# Mutating a helical minibinder against an HTH LytTR-type protein

The surface that the binder covers has two main parts: a long helix studded with leucines and flanked by charges, and a neighbouring patch of strands and loops that mixes valines with polar side chains. It belongs to an HTH LytTR-type domain-containing protein from Bacteroidota. All structures here are models, and every effect on binding is predicted from them rather than measured.

Target sequence: MIIVKEHINIEAIALEKRLVELEALLAQTKKKLQHEAEYNKHLEAILKEEQPVKRSKIITLKSATKIEFVHVDDIICCDADEVYTHVQLKNNRKITVVKTLSAFETLLEGHHFFRISKSHIINPSYIITLYKDRNQILLQGNIVLDIARRRRVEFLKTLNY

Starting binder sequence: SNEFEELERAMKRLMRRINAAIDAAEDDEDDDDDERKRKRANKRQYKALKARLEALMDDYSDV

In silico complex, binder last:
């Protein structure tokens, strides 16, 4: 007879309880905004129709207060910071949204971007220097980022090195 | 609104707690086999909660 002692992780229980509370709070908040969401969907459909279909390179970044229209060629990199992703743009412009980096990978799918680590997506068009000895990359705007070890081979292949 | 800002701050605090829990569950050279097994089980639980919070973040961003 084998006796298995079950480990109880009190910290995980407390974390889960808090997460459930936040999930419920978001669901409640969404119900309060339901009629505004329907109107906004209508406006978004009109805006998409009036945007040139031939400009498939424009993405939208939504926040609680605004919607920003961004040309993907202006994006230098995307950096994860806790619950935020910081989108670094040309001309020292930065947009910060509550969105995972994985969601940004999906948003940027089909555009020439590469995820170099769990924390960074880059636009290869802005690479200035690759430091092979340090697995680091210098981007326009004096941005220095580390390339994750497991992503090094695929990244170098993308650059034809 | 104040409600969205409070939710955003609450998600940030929870992410910090989860990441700290993951960091505390890293293997130590002095750990015996039972402690390593316990830490790895705990780390899996924290990572599952992290993925669930990331889904909440994405849901929040669509509002």
């Amino acid at each position: 007879m084998i006796i298995v002692k079950e480990h109880i992780n009190i910290e995980a229980i407390a974390l889960e309880k808090r997460l459930v509370e936040l999930e419920a709070l978001l669901a409640q908040t969404k119900k309060k905004l339901q009629h505004e969401a329907e109107y906004n969907k209508h406006l978004e459909a009109i805006l998409k129709e009036e945007q040139p279909v031939k400009r498939s390179k424009i993405i939208t970044l939504k926040s609680a207060t605004k919607i920003e229209f961004v040309h993907v060629d202006d994006i230098i990199c995307c950096d994860a910071d806790e619950v935020y992703t910081h989108v670094q743009l040309k001309n020292n412009r930065k947009i910060t949204v509550v969105k995972t980096l994985s969601a940004f990978e999906t948003l940027l799918e089909g555009h020439h971007f590469f995820r170099i680590s769990k924390s960074h997506i880059i636009n290869p068009s802005y690479i200035i220097t690759l430091y092979k000895d340090r697995n680091q990359i210098l981007l326009q705007g004096n941005i220095v980022l580390d390339i994750a070890r497991r992503r090094r081979v695929e990244f170098l292949k993308t650059l034809n090195y | 609104s104040n409600e969205f800002e409070e939710l955003e701050r609450a998600m940030k605090r929870l992410m910090r707690r989860i990441n700290a829990a993951i960091d505390a569950a890293e293997d130590d050279e002095d750990d015996d086999d039972d402690e390593r097994k316990r830490k790895r089980a705990n780390k899996r639980q924290y990572k599952a909660l992290k993925a669930r919070l990331e889904a909440l973040m994405d849901d929040y961003s669509d509002v």

The 63-residue binder lays two helices across this surface. Both meet the target helix that carries Leu15, Leu19, Leu22 and Leu26, and both reach the patch around target Val83 and Val98. Each round mutates the best design so far and is compared with it.

## Round 1: p.Leu56Tyr

The p.Leu56Tyr variant is predicted to bind the target far worse. Binder Leu56, in the second helix, rests against target Leu22, Glu23 and Leu26. With tyrosine, the model finds no reliable placement for the binder. A rigid, bulky ring may not fit here, although there are no new contacts to confirm this. Leucine stays.

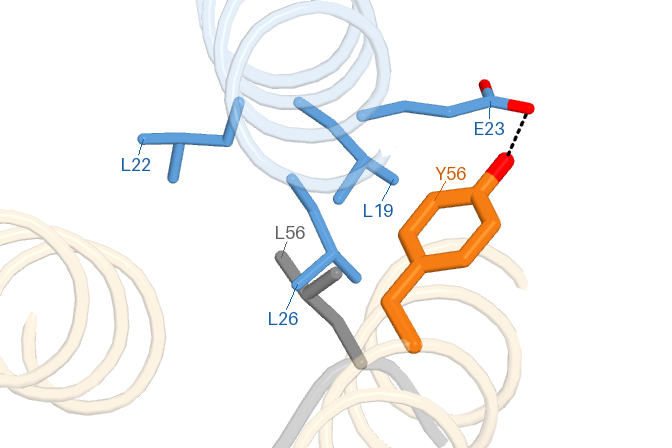
Close-up of p.Leu56Tyr with target Leu19, Leu22, Glu23 and Leu26, showing the old side chain in gray, the new one in orange and target residues in blue. These views use one predicted model apiece and draw its polar contacts as dashes; a bond that most other predictions lack is treated as absent in the text.

## Round 2: p.Tyr46Glu

For p.Tyr46Glu, computed affinity is lower than for the best design so far. Binder Tyr46, in the second helix, hydrogen-bonds to target Asn9 and Glu11 and lies against Ala12 and Leu15. The glutamate variant has no dependable docking position. Losing the ring and bringing an acid near target Glu11 could both contribute. Tyrosine is kept.

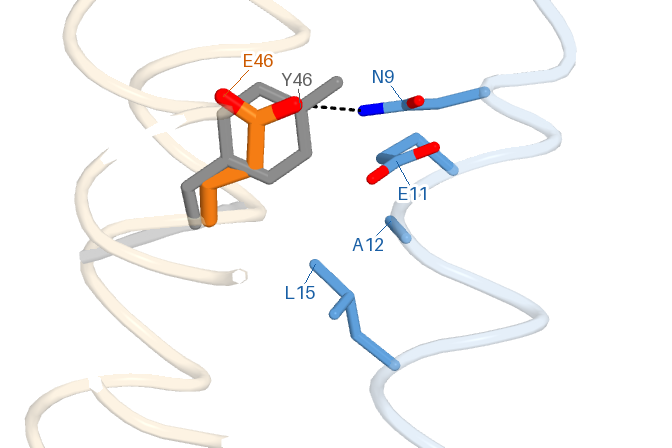
Close-up of p.Tyr46Glu with target Asn9, Glu11, Ala12 and Leu15.

## Round 3: p.Lys12Arg + p.Gln45Asn

As a result of p.Lys12Arg + p.Gln45Asn, predicted affinity is neither gained nor lost. In the first helix, Arg12 keeps lysine's contact with target Val83 and Tyr84 and forms a salt bridge with Glu82. In the second, the shorter Asn45 loses glutamine's hydrogen bond to target Asn9 and its contact with Ala12. The effects may cancel, or both may be small. Neither mutation is adopted.

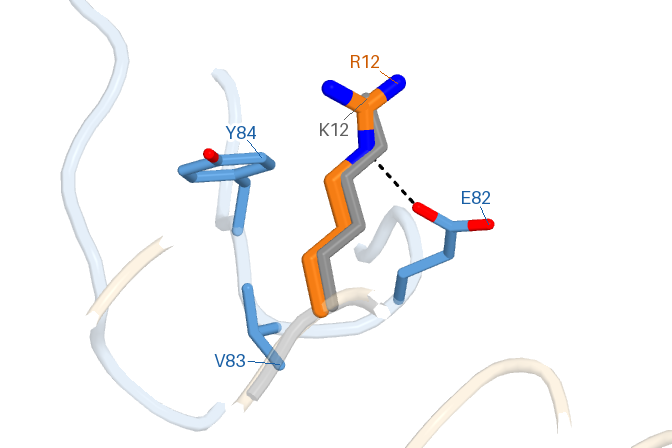
Close-up of p.Lys12Arg with target Glu82, Val83 and Tyr84.

## Round 4: p.Ala10Val

The predicted effect of p.Ala10Val is probably a wash. Either side chain at this first-helix position touches target Leu22. With valine, binder Leu7 shifts from target Leu22 to Thr29, while binder Glu8 and Lys12 lose their packing against target Tyr84. The added bulk seems merely to rearrange the contacts, and alanine remains.

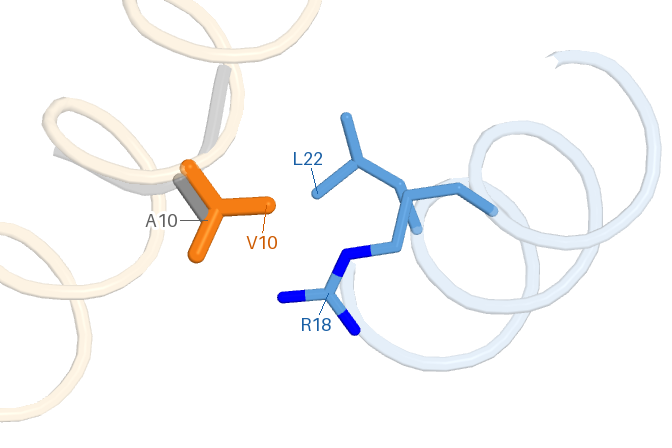
Close-up of p.Ala10Val with target Arg18 and Leu22.

## Round 5: p.Leu14Ala

The p.Leu14Ala variant is expected to bind about equally well. Binder Leu14, in the first helix, lies against target Arg18, Leu19 and Leu22, whereas alanine only grazes Leu15 and Leu22. Meanwhile, binder Arg17 pairs with target Glu11 and binder Leu49 reaches target Leu19, which may compensate. A well-contacted residue can thus prove dispensable, but with no gain, leucine stays.

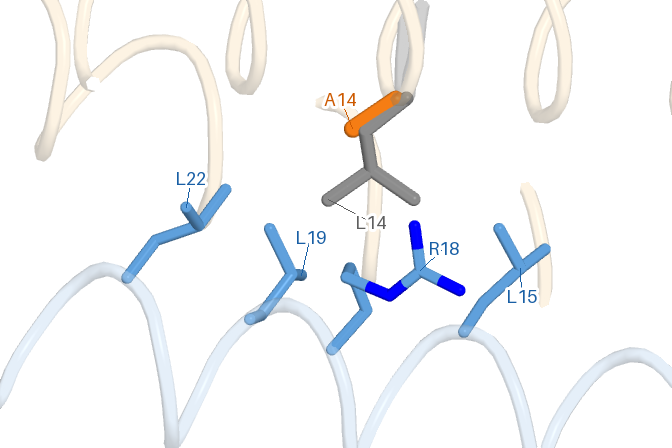
Close-up of p.Leu14Ala with target Leu15, Arg18, Leu19 and Leu22.

## Round 6: p.Met11Arg

With p.Met11Arg, modelled affinity is lower. Binder Met11, in the first helix, only brushes target Leu22, Val83 and Val98. Arginine makes firmer contact with Leu22, but binder Leu7 and Ala10 lose that same leucine, and binder Glu8 loses target Val98. These nonpolar surroundings probably offer a charge little in exchange for the water it sheds. Methionine is retained.

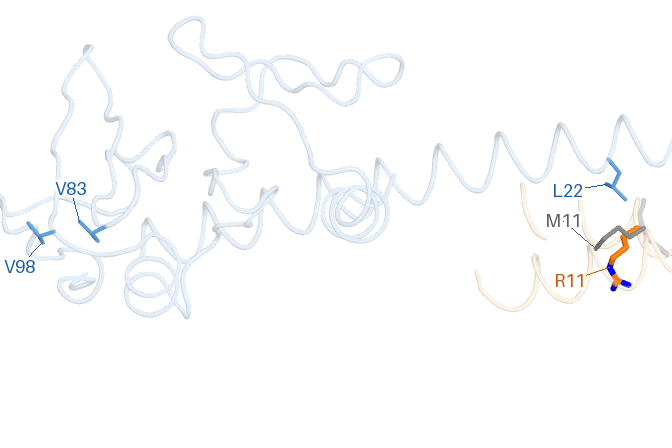
Close-up of p.Met11Arg with target Leu22, Val83 and Val98.

## Round 7: p.Leu49Phe

After p.Leu49Phe, computed affinity neither rises nor falls appreciably. Binder Leu49, in the second helix, sits against target Ala12, Leu15 and Glu16, and phenylalanine extends that footprint to Leu19. Binder Arg17 gains a salt bridge to target Glu11, but binder Gln45 loses its hydrogen bond to target Asn9. The site appears to accept a ring without rewarding it, so leucine stays.

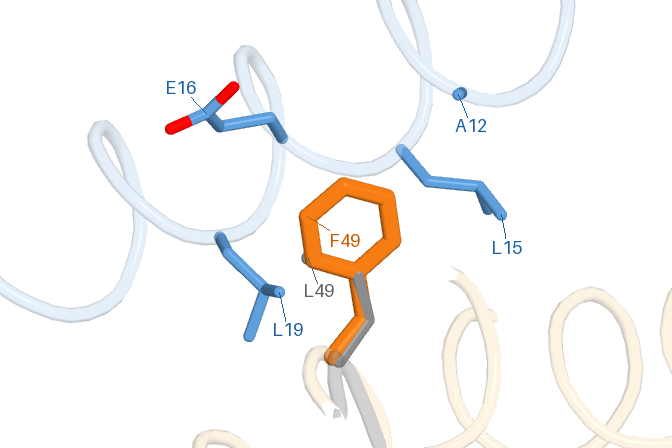
Close-up of p.Leu49Phe with target Ala12, Leu15, Glu16 and Leu19.

## Round 8: p.Leu7Ile + p.Met15Tyr

The pair p.Leu7Ile + p.Met15Tyr is a probable improvement in predicted binding. Both positions lie in the first helix. Ile7 keeps target Leu25 and Leu26 and trades Leu22 for Thr29, while binder Phe4 gains target Leu26. Tyr15 meets target Glu82 and Val83, as methionine does, but offers a broader, stiffer surface. Either mutation could be responsible, and both are carried forward.

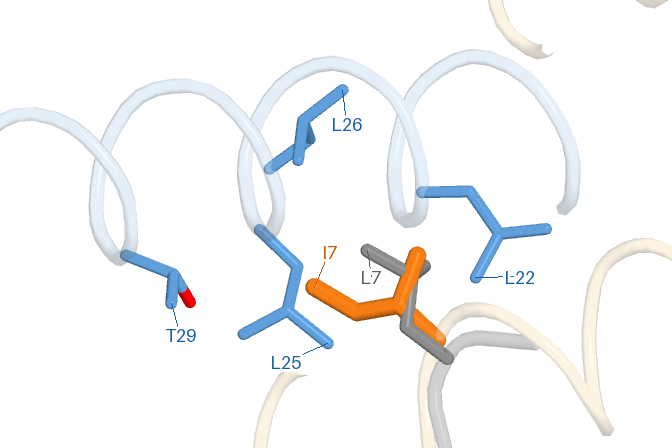
Close-up of p.Leu7Ile with target Leu22, Leu25, Leu26 and Thr29.

## Round 9: p.Met11Asn

The p.Met11Asn variant is predicted to bind much more weakly. Methionine's light contact with target Leu22, Val83 and Val98 gives way to a complex that cannot be modelled with confidence. Asparagine is neutral, so together with the arginine result this suggests that the site dislikes polar groups generally. Met11 stays.

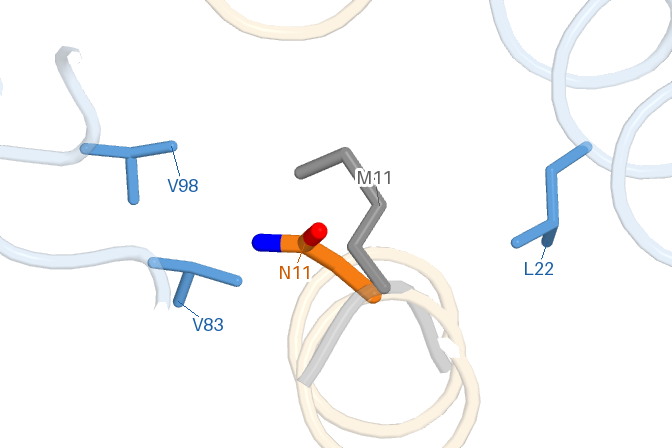
Close-up of p.Met11Asn, laid onto the earlier design's pose, with target Leu22, Val83 and Val98.

## Round 10: p.Met57Ile

For p.Met57Ile, predicted affinity is higher than for the best design so far. Binder Met57, late in the second helix, touches target Val83, Val98 and Thr100. Isoleucine keeps these and adds Lys99. Its compact, branched hydrocarbon plausibly fits the valines more snugly and has less flexibility to lose on binding. Ile57 is carried forward.

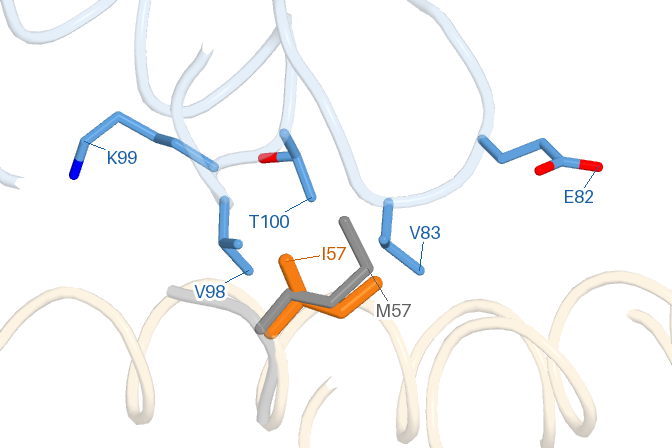
Close-up of p.Met57Ile with target Glu82, Val83, Val98, Lys99 and Thr100.

## Round 11: p.Lys12Val + p.Ala25Asp

As a result of p.Lys12Val + p.Ala25Asp, predicted affinity is gained. Val12 meets target Val83 and Tyr84, as lysine does, but without bringing a charge. Position 25, further along the first helix, makes no lasting target contact as either residue. Binder Arg17 gains a salt bridge to target Glu11, and binder Asp59 loses a backbone hydrogen bond with target Lys30. These contacts do not settle which mutation helps, and both are kept.

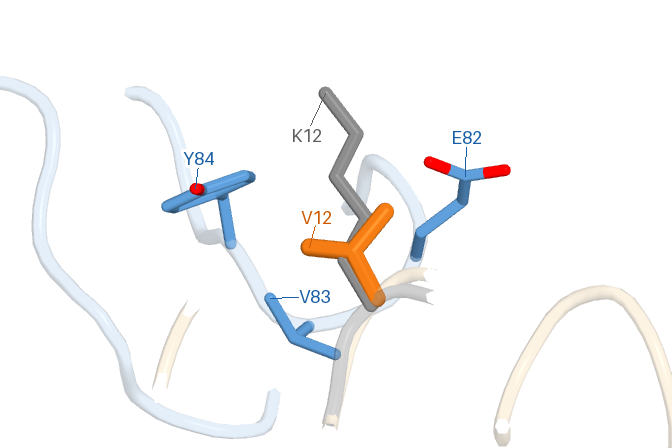
Close-up of p.Lys12Val with target Glu82, Val83 and Tyr84.

## Round 12: p.Leu14Ser + p.Tyr46Gln

The pair p.Leu14Ser + p.Tyr46Gln probably impairs binding, according to the prediction. Ser14 only skims the target helix where leucine rests on Arg18 and Leu19. Gln46 retains target Ala12 but gives up Asn9, Glu11 and Leu15, and binder Leu49 also loses Leu15. Since alanine is tolerated at 14, the missing tyrosine is the likelier cause, though serine's polarity may matter too. Both mutations are dropped.

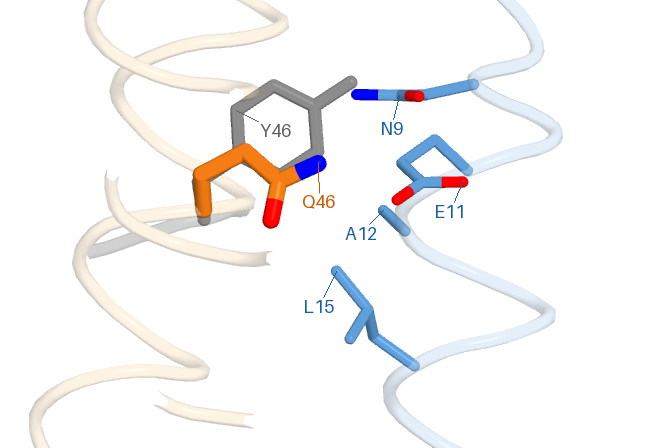
Close-up of p.Tyr46Gln with target Asn9, Glu11, Ala12 and Leu15.

## Round 13: p.Glu3Trp + p.Leu14Arg

The p.Glu3Trp + p.Leu14Arg variant is expected to bind far worse. At the start of the first helix, Trp3 merely leans on target Lys32, replacing glutamate's salt bridge to it and hydrogen bond to Thr29. Arg14 pairs with target Glu21 and hydrogen-bonds to the Arg18 backbone, but loses Leu19. Binder Arg17 now approaches the likewise positive target Arg18, and binder Phe4 slips off target Leu26 and Thr29. Lost pairing and crowded charge may both contribute. Neither mutation is kept.

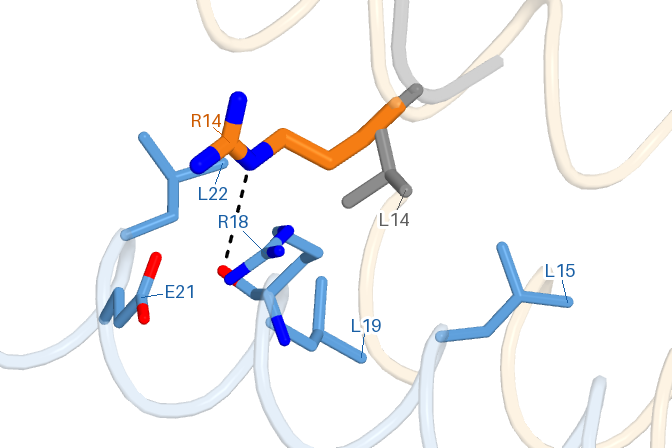
Close-up of p.Leu14Arg with target Leu15, Arg18, Leu19, Glu21 and Leu22.

## Round 14: p.Phe4Met

With p.Phe4Met, computed affinity is higher. Binder Phe4, early in the first helix, touches target Leu26, Thr29 and Leu33. Methionine gives up Leu33, and binder Asn42 loses its packing against target Asn9. The contacts therefore do not explain the gain, although a flexible chain may settle more easily here than a ring. Met4 is carried forward.

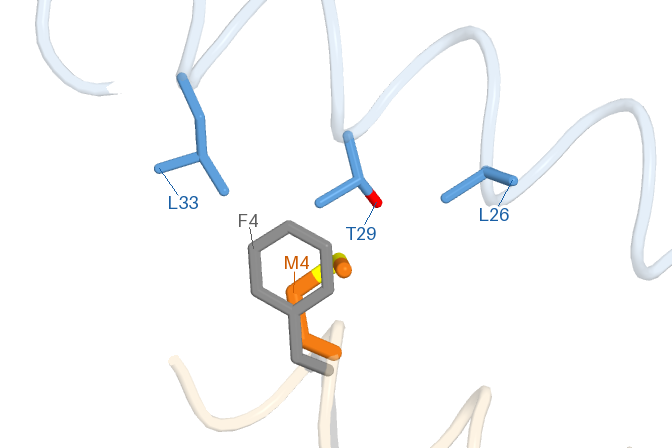
Close-up of p.Phe4Met with target Leu26, Thr29 and Leu33.

## Round 15: p.Tyr46Glu + p.Leu56Arg

With p.Tyr46Glu + p.Leu56Arg, predicted affinity is essentially neither gained nor lost. Glu46 keeps only the hydrogen bond to target Asn9. Arg56 loses target Leu22 but still lies along Leu26 and forms a salt bridge with Glu23. Because p.Tyr46Glu alone is unfavorable in round 2, this bridge may compensate, though the intervening mutations could also soften the loss. Neither change is adopted.

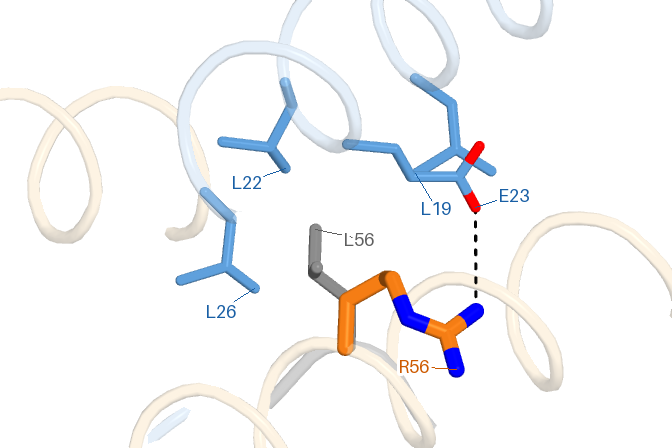
Close-up of p.Leu56Arg with target Leu19, Leu22, Glu23 and Leu26.

## Round 16: p.Ile57Gln

The modelled effect of p.Ile57Gln is a probable impairment. Glutamine still touches target Val83, Val98 and Thr100 and adds a hydrogen bond to the Val83 backbone. However, it loses Lys99, and binder Val12 loses target Val83. The new bond apparently does not repay the cost of placing an amide against valines. Isoleucine stays.

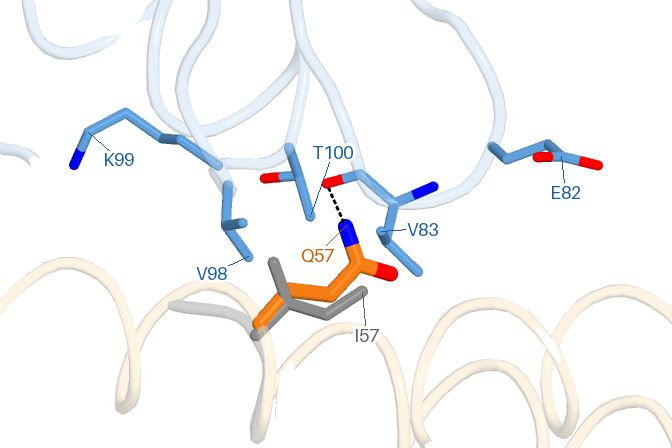
Close-up of p.Ile57Gln with target Glu82, Val83, Val98, Lys99 and Thr100.

## Round 17: p.Leu49Glu + p.Asp58Arg

The p.Leu49Glu + p.Asp58Arg variant is predicted to bind far less well. Glu49 sets a negative charge against target Ala12, Leu15 and Leu19, close to the similarly charged Glu16. Later in the second helix, Asp58 hydrogen-bonds to target Thr100, including its backbone, whereas arginine abandons that residue for Ala103. Either change could be costly, and both are discarded.

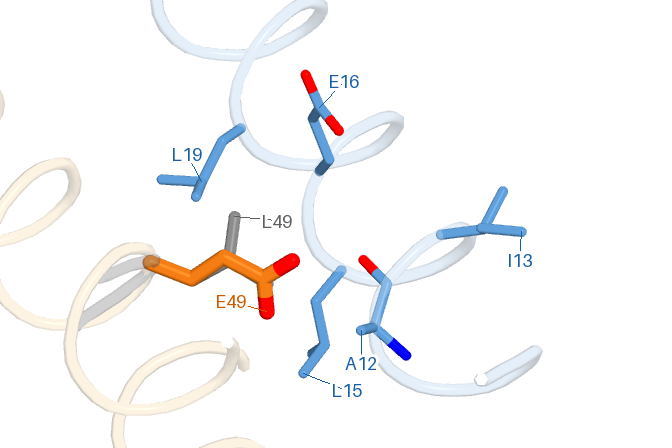
Close-up of p.Leu49Glu with target Ala12, Ile13, Leu15, Glu16 and Leu19.

## Round 18: p.Tyr15Asn

For p.Tyr15Asn, expected affinity is lower than for the best design so far. Asparagine hydrogen-bonds to target Glu82 but loses the ring's packing against Glu82 and Val83. Covering this loop seems to be worth more than a polar bond to it. Tyrosine is kept, though this comparison does not show that it beats the original methionine.

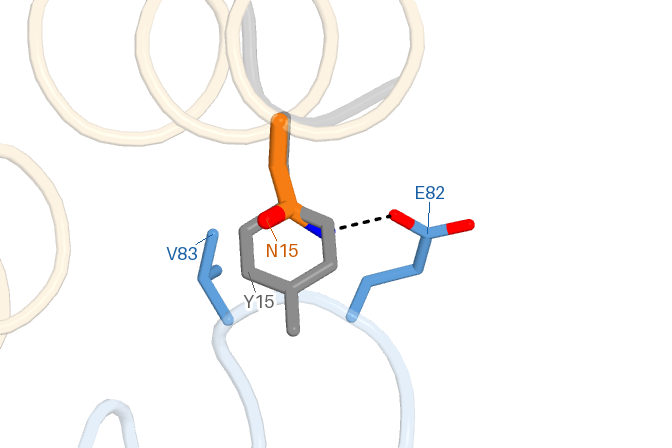
Close-up of p.Tyr15Asn with target Glu82 and Val83.

## Round 19: p.Asn42Asp

Following p.Asn42Asp, predicted affinity is about unchanged. At this second-helix position, both residues hydrogen-bond to target His7 and Asn9. Packing shifts from His7 to Asn9, and binder Gln45 loses its bond to target Asn9. The near-identical shapes of the two side chains probably explain the tolerance. Asparagine remains.

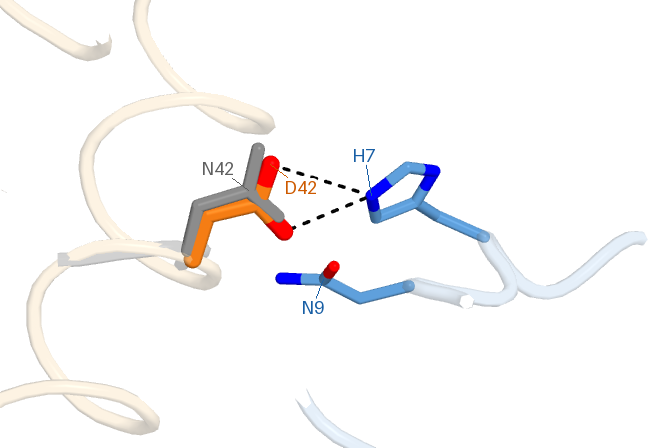
Close-up of p.Asn42Asp with target His7 and Asn9.

## The final design

The best design overall comes from round 14 and carries p.Phe4Met + p.Leu7Ile + p.Lys12Val + p.Met15Tyr + p.Ala25Asp + p.Met57Ile. It is predicted to bind far better than the starting design, and its interface is modelled with confidence.

Final binder sequence: SNEMEEIERAMVRLYRRINAAIDADEDDEDDDDDERKRKRANKRQYKALKARLEALIDDYSDV

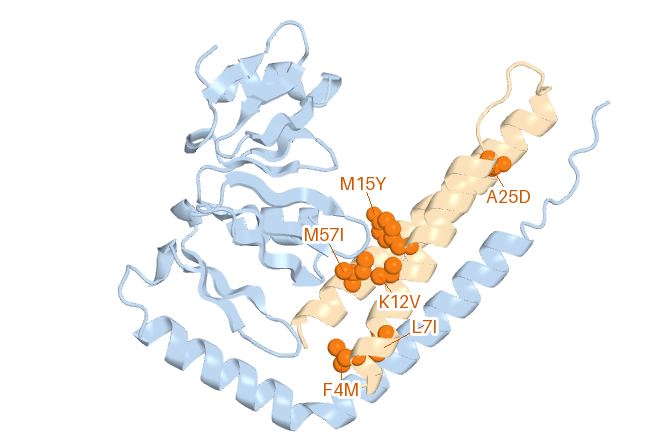
The whole final complex, with the target in pale blue, the binder in pale orange and the side chains that differ from the start as orange spheres.

## What this target wants from a binder

Along the target's leucine-rich helix, the predictions favor nonpolar side chains of moderate size: methionine at binder position 4, isoleucine at 7, and leucine at 49 and 56. Position 49 also accepts phenylalanine, and 14 can shrink to alanine. At 56, tyrosine is strongly disfavored, while flexible arginine appears tolerable.

Around target Val83 and Val98, they favor hydrophobic cover from binder Met11, Val12, Tyr15 and Ile57, although the gains at 12 and 15, like that at 7, come only from paired mutations. Arginine or asparagine at 11, asparagine at 15 and glutamine at 57 all lower predicted affinity, even where a new hydrogen bond forms.

At the edges, the predictions favor keeping binder Tyr46 against target Asn9 and Leu15, and either asparagine or aspartate at 42. Evidence from paired mutations also supports keeping binder Glu3 beside target Lys32 and binder Asp58 on target Thr100, and avoiding extra like charges near target Glu16 and Arg18.